The target, a MarR family winged helix-turn-helix transcriptional regulator from Pandoraea: MRADDSAGVSAAQAGVLFYLLHHDDALVGEVGAALHLSPSSMTGLANRMVNAGLLARHADAVDGRATRLSVTAAGRKAITRAREVLAELNARLHADFSEAELTVVARWLGNLQTQFPTDE

The starting design, a 63-residue minibinder with three helices: PSARRLLISFITAVLLFQYGGYSAEEARRFFRRSARAVVSDEEDEEEMEELEALLNVKLIVYD

The site is mostly helical. It includes nonpolar target residues such as Ala11, Phe18, Leu86, Leu89, Leu93 and Leu109, alongside polar ones such as His36, Asn90, His94 and Gln113. All structures and binding effects here are computed, and only experiments could confirm them.

Each step makes replacements in the parent sequence, the best design so far, and is compared with it. Replaced residues belong to the binder, and the residues they touch belong to the target.

Tyr19 in helix 1 hydrogen-bonds to His94 and lies against Glu99, Leu102 and Thr103. What does changing Tyr19 to His do?

Result: The design ranks worse, and its position on the target becomes uncertain. The shorter ring probably cannot supply both tyrosine's packing and its hydrogen bond.

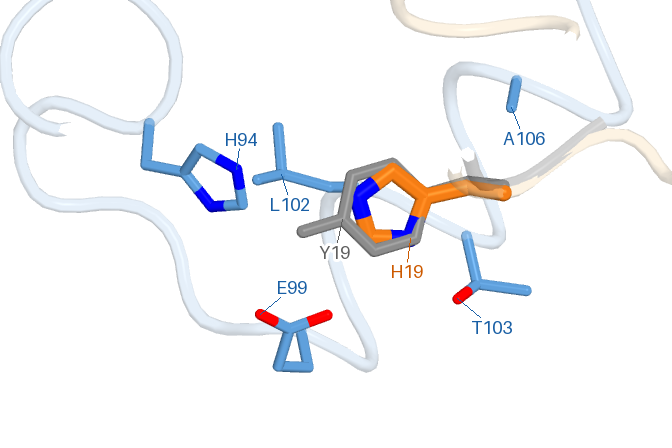
Tyr19 to His near target His94, Glu99, Leu102 and Thr103, with the old side chain gray, the new one orange and target residues blue. Dashes in these pictures mark polar contacts in a single prediction; the discussion ignores those that don't recur across predictions.

What about Tyr19 to Glu, with Ser34 to Gly and Ile60 to Asp? Ser34 in helix 2 has no lasting contact, while Ile60 in helix 3 touches Phe18 and Leu35.

Result: This step ranks far worse and yields no reliable binding geometry. Two packing residues become acids, one near Glu99, and glycine may loosen the helix.

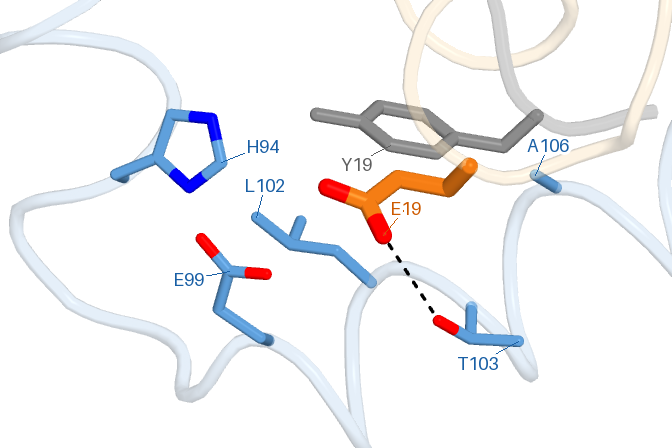
Tyr19 to Glu near target His94, Glu99, Leu102 and Thr103.

Arg32 in helix 2 grazes His36, and Leu54 in helix 3 rests on Ala11 and Leu89. What follows from Arg32 to Gln and Leu54 to Pro?

Result: Binding is predicted to be greatly impaired, with no dependable placement. Proline is the likelier cause, since it disrupts helical backbone hydrogen bonding.

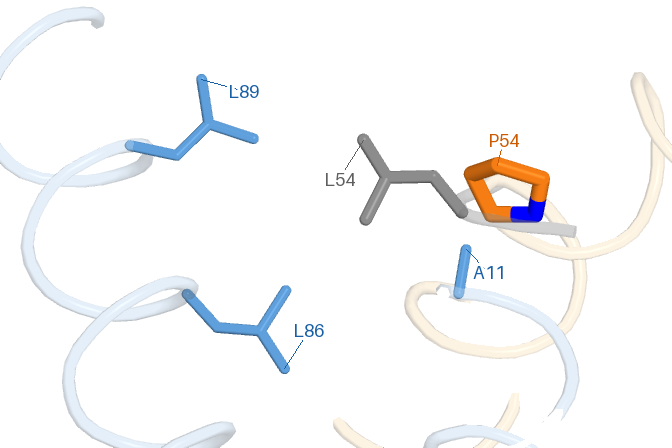
Leu54 to Pro near target Ala11, Leu86 and Leu89.

How do Ile11 to Leu, Leu15 to Met and Phe30 to Tyr fare? In helix 1, Ile11 meets Leu93 and Leu15 brushes Leu102, Val105, Ala106 and Leu109. Phe30 in helix 2 lies against Gln113.

Result: The combination ranks worse, leaving the complex poorly defined. Side-chain shape may matter even among similar residues, but no replacement can be singled out.

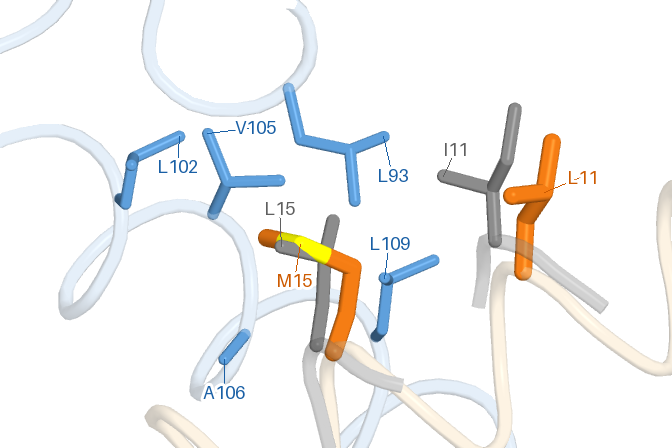
Leu15 to Met and Ile11 to Leu near target Leu93, Leu102 and Leu109.

In helix 1, Ala3 makes no regular contact and Gln18 just reaches His94. What happens with Ala3 to Leu and Gln18 to Asn?

Result: The pair ranks worse and cannot be placed with confidence. Such sparse original contacts do not explain why.

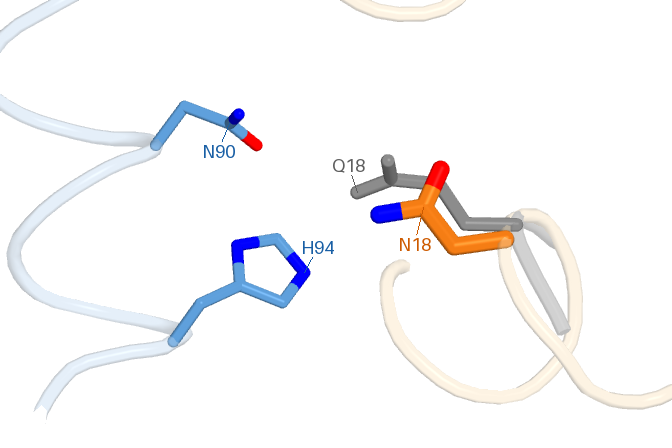
Gln18 to Asn near target Asn90 and His94.

What if Tyr19 to Glu comes with Arg28 to Tyr and Asn56 to Tyr? Besides Tyr19's bond to His94, Arg28 in helix 2 hydrogen-bonds to His36, and Asn56 in helix 3 to the backbone of Leu35.

Result: The ranking is far worse, again without a clear binding geometry. Replacing three hydrogen-bonding residues together probably removes too much of what positions the binder.

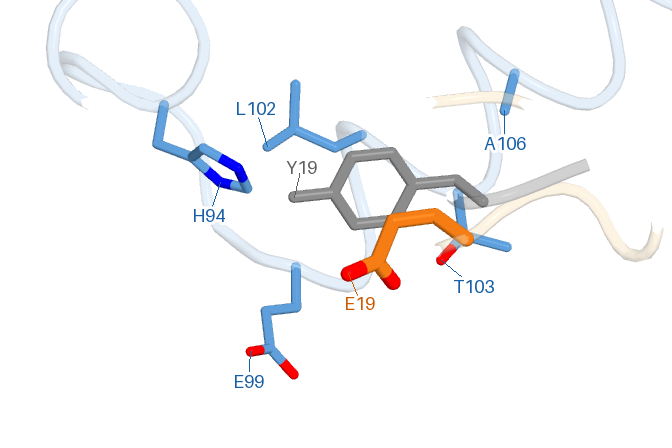
Tyr19 to Glu beside target His94, Glu99, Leu102 and Thr103.

Phe30 sets its ring against Gln113. What does Phe30 to Thr do alone?

Result: This replacement is predicted to improve binding and enters the parent sequence. Thr30 only skims Gln113, but binder Leu15 now packs against Leu109, Leu16 against Gln113 and Val61 against Leu86. A small resettling of the binder may explain the gain.

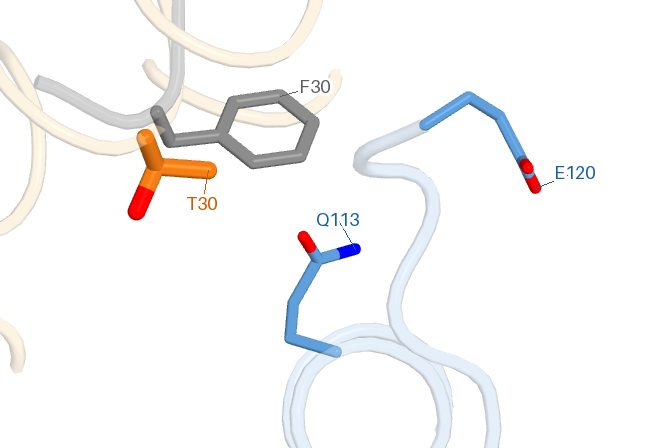
Phe30 to Thr near target Gln113 and Glu120.

Phe10 in helix 1 lightly touches Leu93. How does Phe10 to Val compare?

Result: It ranks worse. Valine keeps no consistent target contact, and the ring may also have supported the binder's own fold.

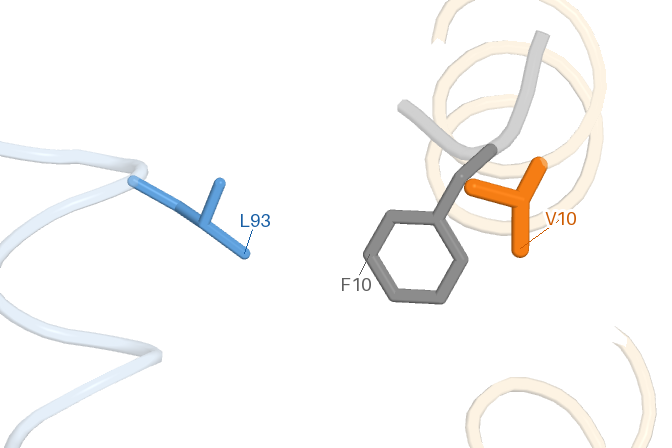
Phe10 to Val near target Leu93.

Thr30 skims Gln113, and Lys58 in helix 3 hydrogen-bonds to Asn90. What comes of Thr30 to Tyr with Lys58 to Phe?

Result: The design ranks better, and both replacements are carried forward. Tyr30 packs against Gln113, while Phe58 covers Leu86, Leu89, Asn90 and Leu93. Binder Gln18 now hydrogen-bonds to Asn90 and Tyr62 meets Leu86, although helix 1 loses some packing at Leu109 and Gln113. Covering the leucine patch plausibly helps, but neither replacement is isolated here.

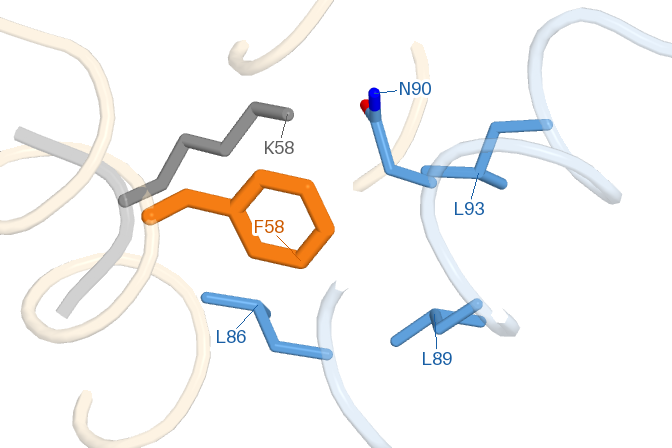
Lys58 to Phe near target Leu86, Leu89, Asn90 and Leu93.

What is the effect of Ala3 to Ser, Thr12 to Arg and Ser40 to Glu? Thr12 in helix 1 grazes Leu109, while Ala3 and the loop residue Ser40 have no stable contacts.

Result: The ranking is essentially unchanged, so the parent sequence stays. Arg12 leans on Leu109, apparently to little net benefit, and the other two remain unengaged.

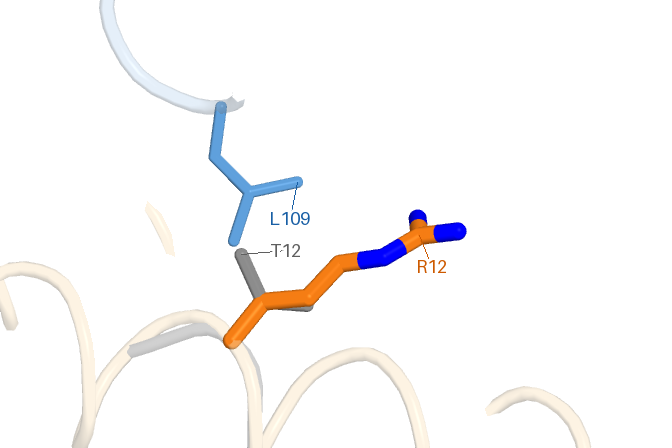
Thr12 to Arg near target Leu109.

In helix 1, Ile11 touches Leu93 and Leu16 touches Leu109. What do Ile11 to Phe and Leu16 to Lys bring?

Result: A large impairment of binding is predicted. Phe11 still meets Leu93, and Lys16 hydrogen-bonds to the backbone of Leu109. That bond may not repay the cost of putting a charge beside leucine, and the ring may crowd its neighbors.

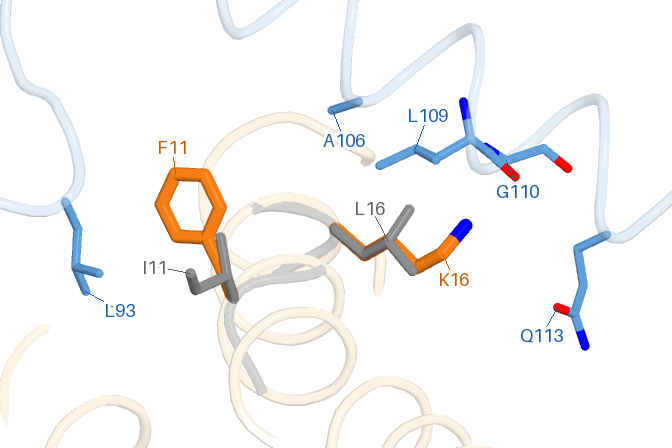
Leu16 to Lys and Ile11 to Phe near target Leu93, Leu109 and Gln113.

Ala3 and Phe17 in helix 1 and Leu59 in helix 3 all lack lasting target contacts. What happens with Ala3 to Ser, Phe17 to Trp and Leu59 to Phe?

Result: The trio ranks better and joins the parent sequence. None engages the target, but binder Glu50 now packs against Ala11 and hydrogen-bonds to its backbone. The effect is presumably indirect, perhaps through packing within the binder.

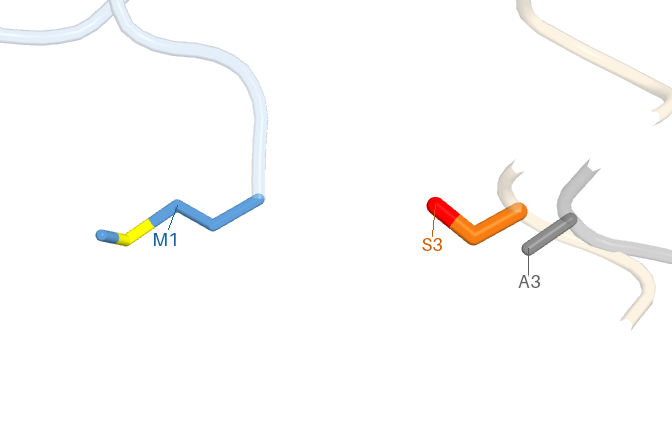
Ala3 to Ser near target Met1.

How do Gln18 to Glu, Tyr22 to Val and Val57 to Ser fare? Gln18 bonds to Asn90, and Tyr22, in a loop, brushes Gly110 and Gln113. Val57 in helix 3 sits against Ala14, Phe18 and Leu86.

Result: They rank far worse. Glu18 bonds to His94 instead, and Val22 loses contact. Ser57 still touches Phe18 and bonds to the backbone of Gly15, but leaves Ala14 and Leu86. Binder Arg33 gains contact with Asp119, while Glu50 loses its packing against Ala11. The lost nonpolar contacts probably outweigh the new polar ones.

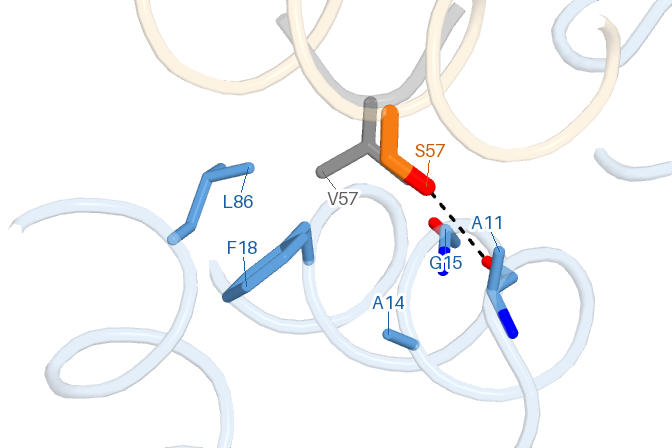
Val57 to Ser near target Ala14, Gly15, Phe18 and Leu86.

Gln18 bonds to Asn90, while Arg36 in helix 2 has no regular partner. What about Gln18 to Leu with Arg36 to Lys?

Result: Predicted binding stays about level, and the pair is not kept. Leu18 only brushes Asn90 and His94, and Lys36 remains free. The hydrogen bond therefore seems dispensable.

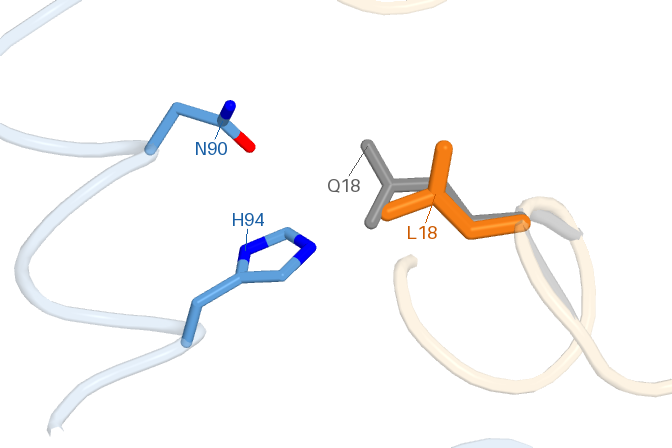
Gln18 to Leu near target Asn90 and His94.

What follows from Ile11 to Val, Leu16 to Ser and Glu50 to Gln? The first two touch Leu93 and Leu109. Glu50 in helix 3 meets Arg2 and bonds to Ala11, close to the similarly charged Asp5.

Result: This step ranks worse. Val11 scarcely reaches Leu93, Ser16 only grazes Gln113, and Gln50 shifts to Met1. Any relief of charge repulsion appears too small to offset the lost contacts.

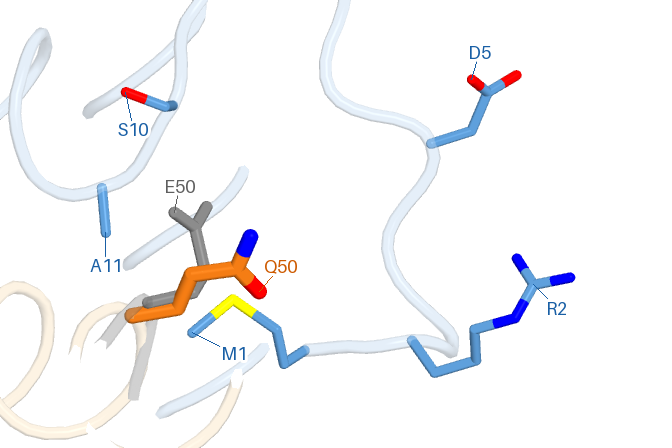
Glu50 to Gln near target Met1, Arg2, Asp5 and Ala11.

Along helix 3, Glu50 meets Arg2 and Ala11, Leu54 meets Leu89, and Ile60 meets Gly15, Phe18 and the target's Tyr19. What do Glu50 to Asp, Leu54 to Ile and Ile60 to His do?

Result: Binding is predicted to be heavily impaired. Asp50 hardly reaches Ala11, Ile54 trades Leu89 for Ala11, and His60 retains only the target's Tyr19. This helix seems to need particular side-chain lengths and shapes.

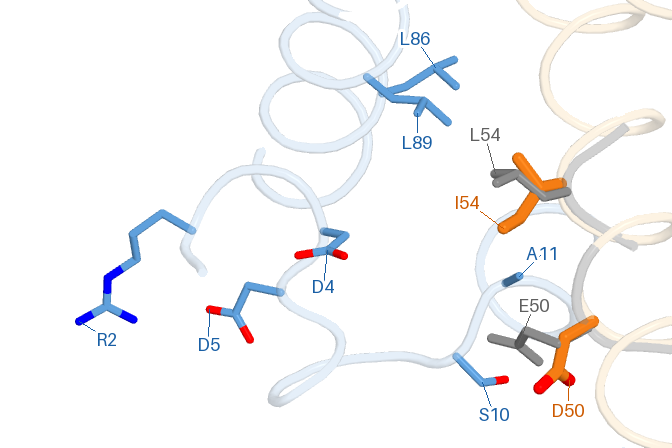
Leu54 to Ile and Glu50 to Asp near target Arg2, Ala11 and Leu89.

How do Leu15 to Met, Ala53 to Met and Tyr62 to Met compare? Leu15 brushes the stretch from Leu102 to Leu109. In helix 3, Ala53 rests on Ala11 and Ala12, and Tyr62 on Leu86 and Asn90.

Result: The design ranks far worse. Met15 makes only glancing contacts, Met62 keeps the same partners, and Met53 also reaches Leu35 and Leu37. However, binder Arg28 loses its bond to His36, and Glu50 its hold on Ala11. The extra bulk at position 53 may wedge the surfaces apart.

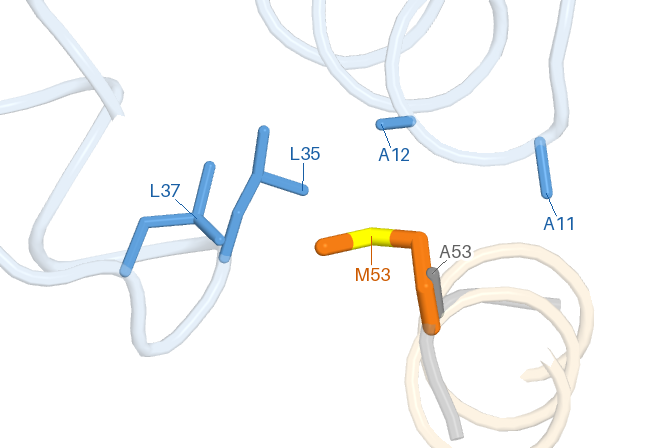
Ala53 to Met near target Ala11, Ala12, Leu35 and Leu37.

Phe58 covers Leu86, Leu89, Asn90 and Leu93. What does Phe58 to Val do?

Result: It ranks worse. Val58 merely grazes Leu86. Binder Phe10 gains contact with Leu89, but Gln18 loses its bond to Asn90 and Val57 leaves Leu86. This single replacement suggests that the patch needs a large side chain.

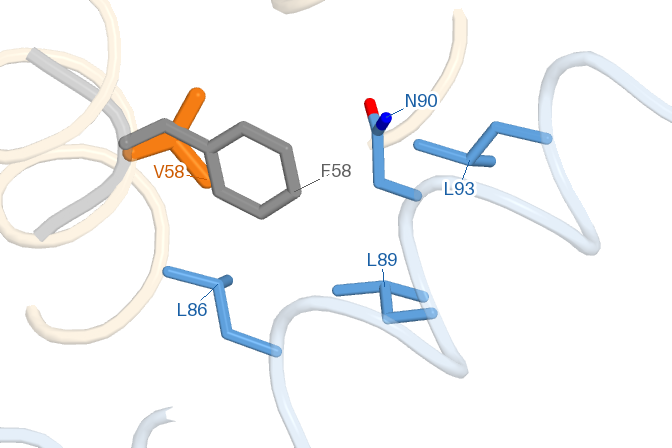
Phe58 to Val near target Leu86, Leu89, Asn90 and Leu93.

The best design overall ranks far better than the start and has a confidently predicted interface. It carries Ala3 to Ser, Phe17 to Trp, Phe30 to Tyr, Lys58 to Phe and Leu59 to Phe: PSSRRLLISFITAVLLWQYGGYSAEEARRYFRRSARAVVSDEEDEEEMEELEALLNVFFIVYD

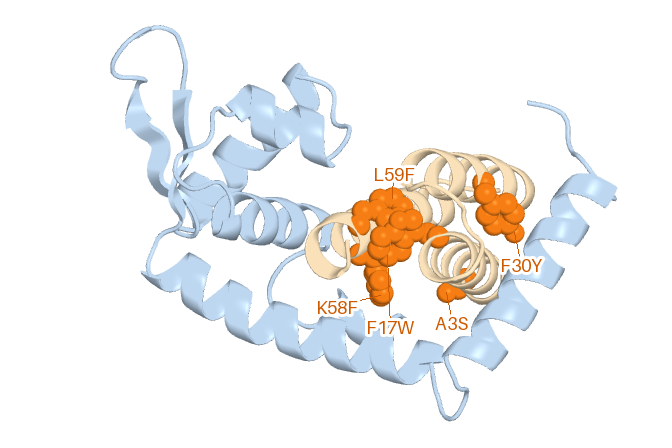
The whole final complex, with the target pale blue, the binder pale orange and side chains that differ from the start as orange spheres.

For this target, the predictions favor a broad nonpolar face on binder helix 3. A large ring at position 58 covers Leu86, Leu89 and Leu93, flanked by Leu54, Val57, Ile60, Val61 and Tyr62, with a small residue at 53. On helix 1, they favor keeping Phe10, Ile11 and Leu16 beside the target's leucines, and tyrosine at 19 against His94. Binder Arg28, Glu50 and Asn56 supply hydrogen bonds, and Arg33 forms a salt bridge with target Glu120. Position 30 accommodates threonine or tyrosine.

The predictions disfavor shrinking the packing residues and, on evidence from combined replacements, making them polar, adding bulk at 53 or putting proline in helix 3. A new hydrogen bond does not appear to make up for lost nonpolar packing.